Mutating a helical minibinder against a C4-type zinc ribbon domain-containing protein

A phenylalanine on one of the target's helices is the landmark of this site, with both helices of the binder reaching toward it. The target is a bacterial C4-type zinc ribbon domain-containing protein, and the binder is 63 residues long. All structures and binding outcomes here are computer predictions, not measurements.

Target sequence: MNPKIETLRSLEEFDHILRDIENEHYQVAGFKIVKPSSEFIKIAEKGRAKLTKKIDPRILAQYERIMKRYGGRVVVQVIHEFCGGCYVKLPSELAARCRTELVTCPNCGRFLYYVK

Starting binder: DHEIAEVFKLLAGEIRKVYAREIRRIQRRFGAHTRLGLRGARHARRFYRSIMRRANILIRKYQ

Backbone model:
């Protein structure tokens, strides 16, 4: 699999962890999460920075835009030549390129990967 | 990549501390052996396990 897409998948996994931690305080009546410590925030920022350093700034900017727009599912699988995010059928040539190249859906802009 | 894995291990340690503290807080507030205390702790542990599963995937990927 393309190492650029693998890094983006890792970044989305990391952002999912951060998002889940922030949402914990709504899960049980009367249960309130103590806000993350300053040490946790520093470690999280350091970890995220190490991942984002590996990513072309233009690609990262697009990732952030898609994340802001949809709130998740930024890096999605191609399913039977369909975008796994917006479910629009992809041109067959684009779907084939997802195996070797970093490509985006022409309809929604999400990053695409293919798993056999 | 080993540096990335080490950062994720530190993050996992901090997550573990946060959830251990939050479970104790639930048990103190609602009682450890009450219906609400047990339900709250079980829910928090399930959520913690889900988060740690993702963290461990990242750790393995960058080891």
């Amino acid at each position: 699999m393309n190492p650029k897409i693998e890094t983006l998948r890792s970044l989305e996994e990391f952002d999912h962890i951060l998002r889940d931690i922030e949402n914990e305080h709504y899960q049980v009546a009367g249960f309130k999460i103590v806000k993350p410590s300053s040490e946790f925030i520093k470690i999280a920022e350091k970890g995220r920075a190490k991942l984002t350093k590996k990513i072309d700034p233009r690609i990262l900017a697009q990732y952030e835009r898609i994340m802001k727009r949809y709130g998740g599912r930024v890096v999605v699988q191609v399913i039977h030549e369909f975008c796994g995010g917006c479910y629009v059928k992809l041109p067959s040539e684009l779907a084939a390129r997802c195996r070797t190249e970093l490509v985006t859906c022409p309809n929604c802009g999400r990053f695409l990967y293919y798993v056999k | 990549d080993h540096e990335i894995a080490e950062v994720f291990k530190l993050l996992a340690g901090e997550i573990r501390k946060v959830y251990a503290r939050e479970i104790r807080r639930i048990q103190r507030r609602f009682g450890a052996h009450t219906r609400l205390g047990l339900r709250g702790a079980r829910h928090a542990r399930r959520f913690y396990r889900s988060i740690m599963r993702r963290a461990n995937i990242l750790i393995r990927k960058y080891q």

1. F8I/A55W changes both binder helices. Phe8, on helix 1, rests against target Phe14 and Leu51, while Ala55, on helix 2, just grazes target Ile17. In this variant, the predicted hold on the target is weaker, so the starting design stays. Trp55 reaches target Phe14, Ile17 and Leu18, but Ile8 has no lasting contact. Losing the ring may leave a gap, or tryptophan may crowd the interface; the pair cannot separate these effects.

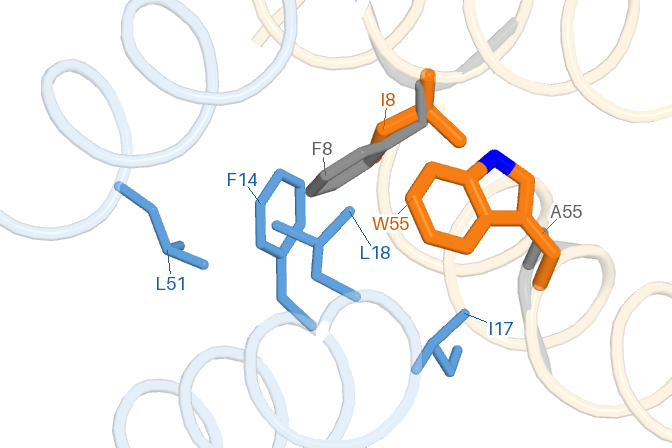
F8I/A55W beside target Phe14, Ile17, Leu18 and Leu51, with old side chains gray, new ones orange and target residues blue. These views use one predicted model apiece and draw its polar contacts as dashes; some don't hold up in repeat predictions, and the text doesn't count them.

2. G40L adds a side chain on helix 2, where glycine only brushes target Val28. Its predicted affinity comes out ahead of the starting design, and the mutation is kept. Leu40 lies against target Tyr26 and makes a backbone hydrogen bond to it, while binder His43 gains a hydrogen bond to target Glu24. The added packing may help, as may leucine's greater preference for a helix.

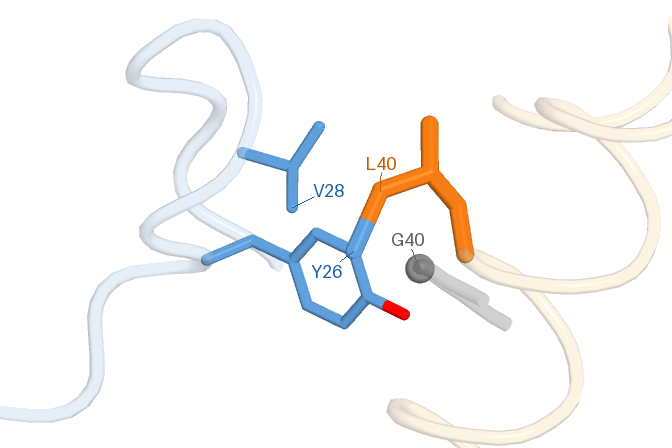
G40L with target Tyr26 and Val28.

3. L10V shortens a helix 1 leucine that sits against target Ile43. Once it is introduced, the binder is predicted to bind more weakly than the best design so far. Valine hardly reaches Ile43, and binder Val7 loses target Lys46. The shorter, beta-branched side chain probably covers this hydrophobic spot less well.

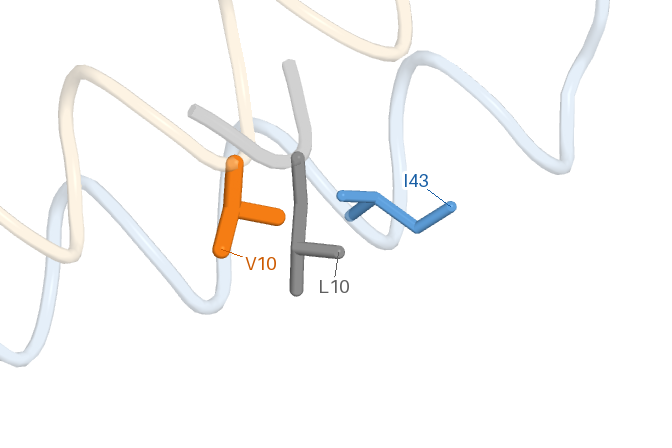
L10V with target Ile43.

4. L10F puts a larger residue at that same contact with target Ile43. This form is predicted to perform far worse than the best design so far, so Leu10 stays. The ring still meets Ile43, but binder Val7 loses target Lys46 and binder Leu40 no longer packs against target Tyr26. With smaller and larger replacements both behind, leucine's particular shape seems to matter.

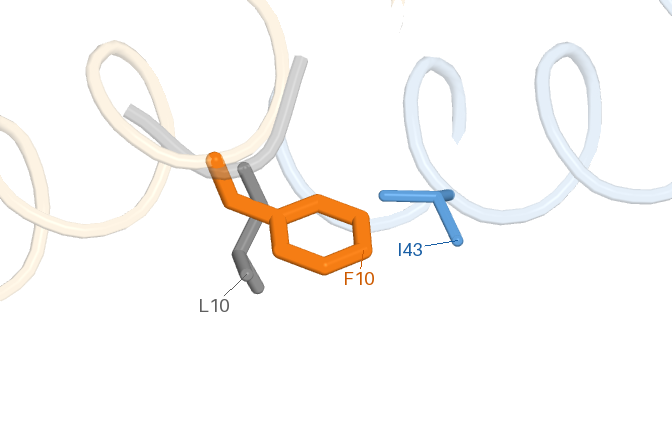
L10F with target Ile43.

5. R25A/I57R removes one arginine and adds another. Arg25, on helix 1, leans on target Phe31 near the positive Lys35; Ile57, on helix 2, has no consistent partner. Predicted affinity increases, and both mutations carry forward. Ala25 only skims target Ile33 and Val34, while Arg57 forms a salt bridge with target Glu13. Relief of repulsion, the new charge pair or both could be responsible.

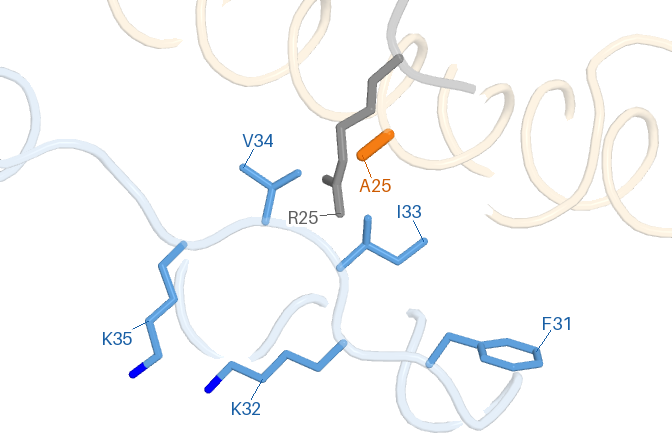
R25A with the target loop from Phe31 to Lys35.

6. V18F enlarges a helix 1 valine in marginal contact with target Pro36. In predicted binding, it is much like the best design so far and is not kept. Phe18 fits against target Ile21, Val34, Lys35 and Pro36, while binder Arg54 trades its salt bridge with target Asp20 for contact with His16. The extra packing, mostly on a loop, apparently adds little.

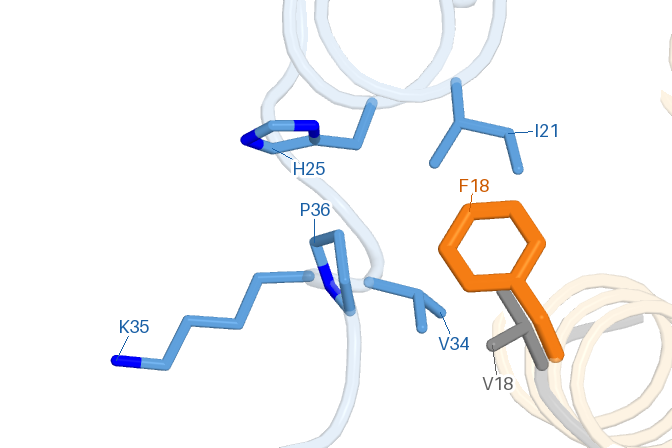
V18F with target Ile21, His25, Val34, Lys35 and Pro36.

7. A55L enlarges the helix 2 alanine that lightly touches target Ile17. The modelled hold on the target is stronger, making this the best design so far. Leu55 also only grazes Ile17, so the contacts do not explain the gain. Better packing within the binder is one possibility.

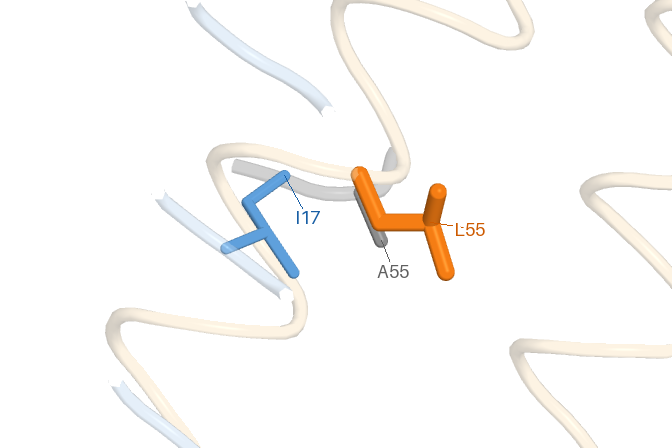
A55L with target Ile17.

8. D1W/L58S replaces the terminal Asp1, just within reach of target Lys54, and Leu58 on helix 2, which nestles against target Ser10, Glu13 and Phe14. Computed affinity comes out behind, and the pair is dropped. Trp1 merely brushes target Pro3 and Thr7, Ser58 scarcely reaches Glu13, and binder Glu3 loses its salt bridge to target Lys50. Lost leucine packing is a plausible cause, though Trp1 may contribute.

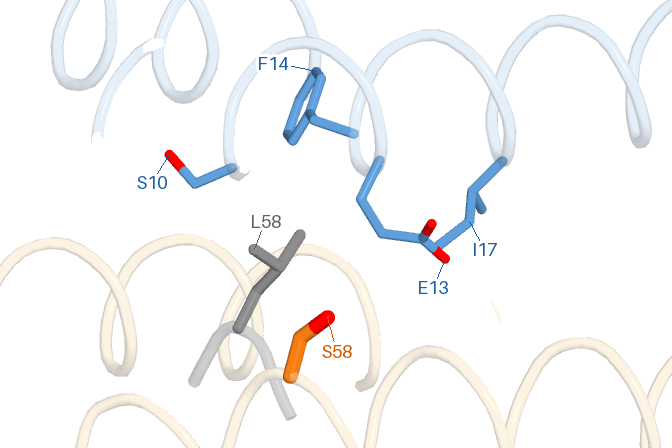
L58S with target Ser10, Glu13, Phe14 and Ile17.

9. E3Q neutralizes the helix 1 glutamate that pairs with target Lys50. The binder is expected to become neither noticeably tighter nor weaker, and Glu3 stays. Gln3 still lies along Lys50 and hydrogen bonds to it, while binder Asp1 gains a salt bridge to target Lys54. These contacts may make up for the lost charge pair.

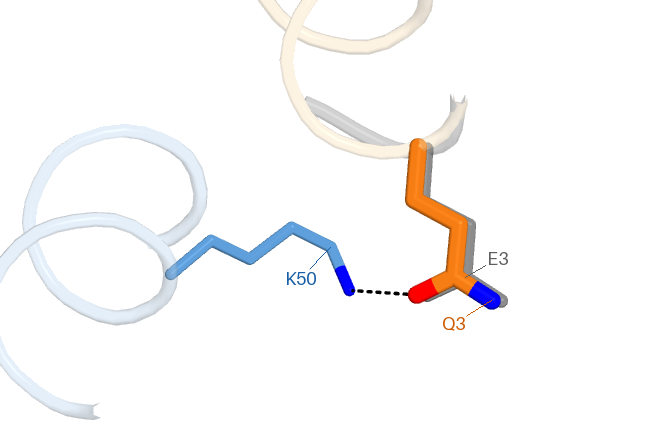
E3Q with target Lys50.

10. H43R/Y62F alters helix 2, where His43 now barely meets target Glu24, and Tyr62 contacts target Ser10 and Leu51, hydrogen bonding to the serine. This form is predicted to perform on a par with the best design so far and is set aside. Arg43 forms a salt bridge with Glu24, hydrogen bonds to the backbone of target His25 and touches Tyr26. Phe62 keeps the packing but lacks the hydroxyl for a hydrogen bond. Gains and losses may cancel, or both may be small.

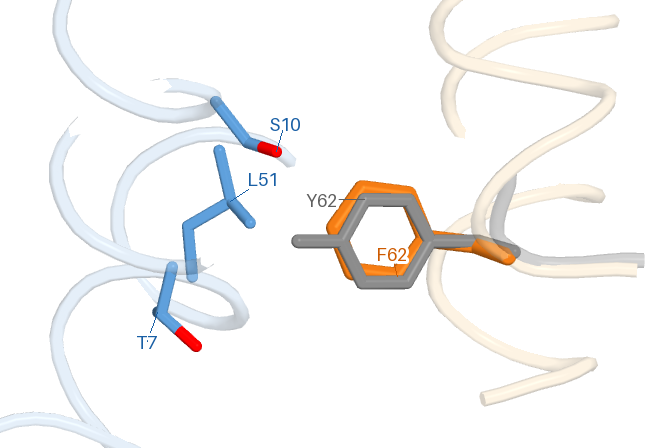
Y62F with target Thr7, Ser10 and Leu51.

11. F47E puts a charge in place of the helix 2 ring lying across target Asp20, Ile21 and Glu24. Predicted affinity roughly matches the best design so far, which keeps Phe47. Glu47 instead contacts target Tyr26 and forms a salt bridge with Lys32, and these new partners probably offset the lost packing.

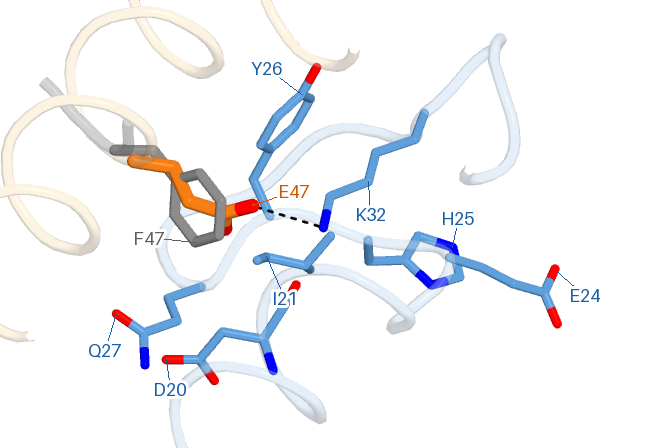
F47E with target residues including Asp20, Ile21, Glu24, Tyr26 and Lys32.

12. K61A trims a helix 2 lysine that forms a salt bridge with target Glu6 and hydrogen bonds to its backbone and to Ser10. The variant is essentially no different in computed binding and is not adopted. Ala61 holds none of those contacts, and nothing replaces them. Polar contacts at a helix end may be worth little because water competes for them.

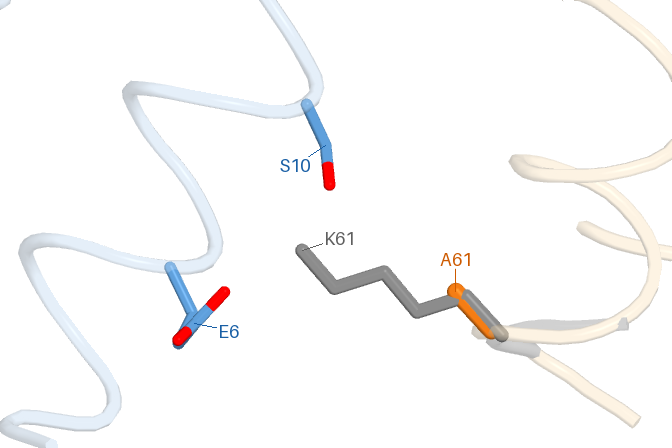
K61A with target Glu6 and Ser10.

13. F47I/R54K changes the ring over target Asp20, Ile21 and Glu24, along with helix 2's Arg54, which lies against target Ile17 and pairs with Asp20. It is predicted to be a far weaker binder, and neither mutation is kept. Ile47 contacts target Tyr26 instead, while Lys54 retains the arginine's partners and adds Glu13. Isoleucine may lose the ring's packing without the compensating salt bridge that glutamate makes, but a cost from R54K cannot be excluded.

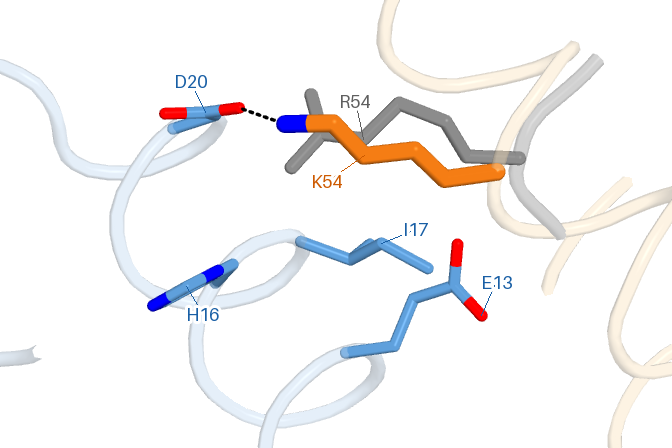
R54K with target Glu13, His16, Ile17 and Asp20.

14. L58N swaps the leucine against target Ser10, Glu13 and Phe14 for a polar residue of similar size. The predicted hold on the target is far weaker, so Leu58 remains. Asn58 makes only glancing contact with Glu13, and helix 1 loses contacts with target Lys46 and Lys50. This single mutation suggests that the position needs hydrophobic bulk, consistent with D1W/L58S.

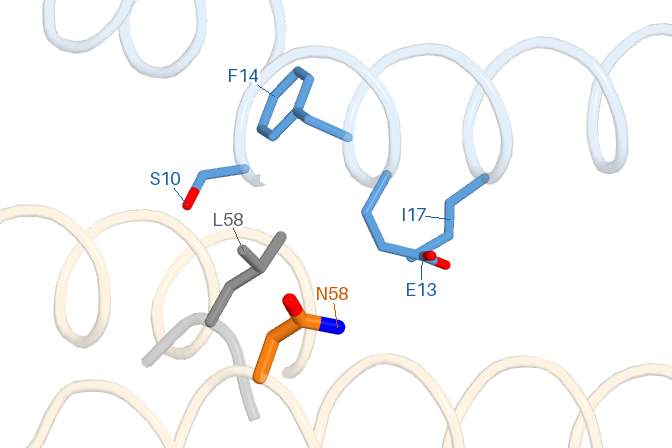
L58N with target Ser10, Glu13, Phe14 and Ile17.

15. V18F returns, now with Leu55 present and the valine just brushing target His25 and Val34. Its computed affinity comes out about even with the best design so far, and Val18 stays. The ring again meets target Ile21, Val34, Lys35 and Pro36. In both backgrounds, covering more of this loop seems to bring no net benefit.

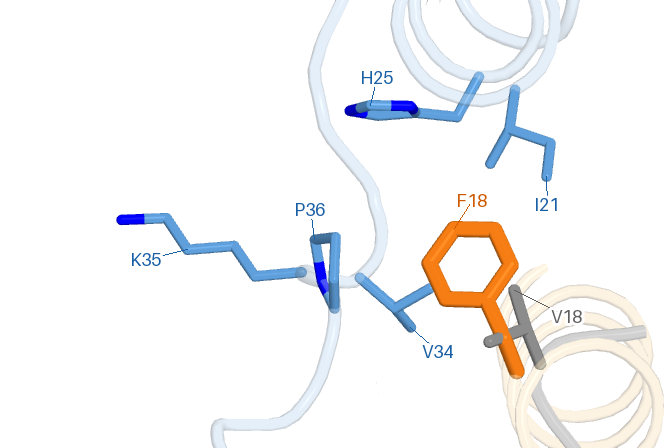
V18F with target Ile21, His25 and Val34 through Pro36.

16. E14F replaces a helix 1 glutamate that stretches along target Glu39, Phe40 and Ile43. Once it is introduced, predicted binding weakens, and it is not kept. The new ring retains only Phe40, and binder Leu10 loses target Ile43. A flexible side chain probably follows this surface better than a rigid ring.

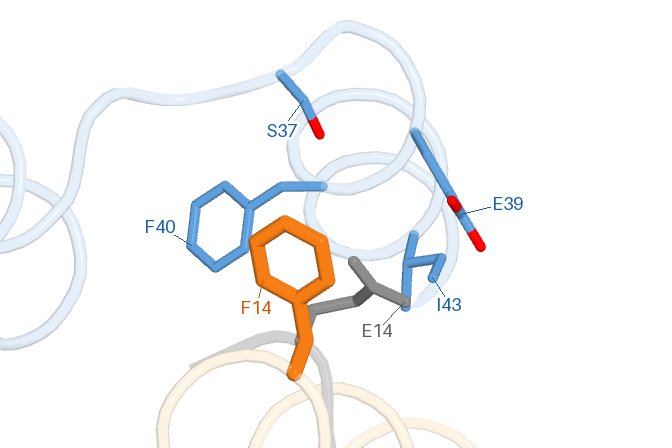
E14F with target Ser37, Glu39, Phe40 and Ile43.

The best design overall is design 7, carrying R25A/G40L/A55L/I57R, and it is predicted to bind far better than the start.

Final binder: DHEIAEVFKLLAGEIRKVYAREIRAIQRRFGAHTRLGLRLARHARRFYRSIMRRLNRLIRKYQ

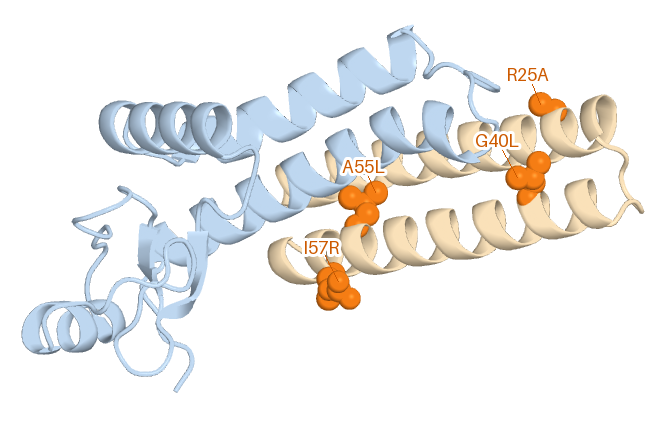
The final complex, with the target pale blue, the binder pale orange and side chains that differ from the start as orange spheres.

The predictions favor a closely fitted hydrophobic face. On helix 1, binder Ile4, Val7, Phe8, Leu10, Leu11 and Ile15 cover a surface that includes target Phe14, Ile21, Phe40, Ile43 and Leu51. On helix 2, Phe47, Ile51, Arg54, Leu58 and Tyr62 follow the target helix from Ser10 to Glu24. The clearest preferences are for leucine at binder positions 10 and 58. Leucines at 40 and 55 and the Ala25/Arg57 pair are favored too, although none holds a steady target contact in the final model, so their benefit may be indirect.

Charged contacts at the edge, from binder positions 3 and 61, appear replaceable, and position 47 accepts either phenylalanine or a glutamate that finds target Lys32. The predictions argue against a polar residue at binder position 58, valine or phenylalanine at 10, and phenylalanine at 14, as well as the pairs F8I/A55W and F47I/R54K. On this surface, they reward side chains that fit more than side chains that simply touch more of the target.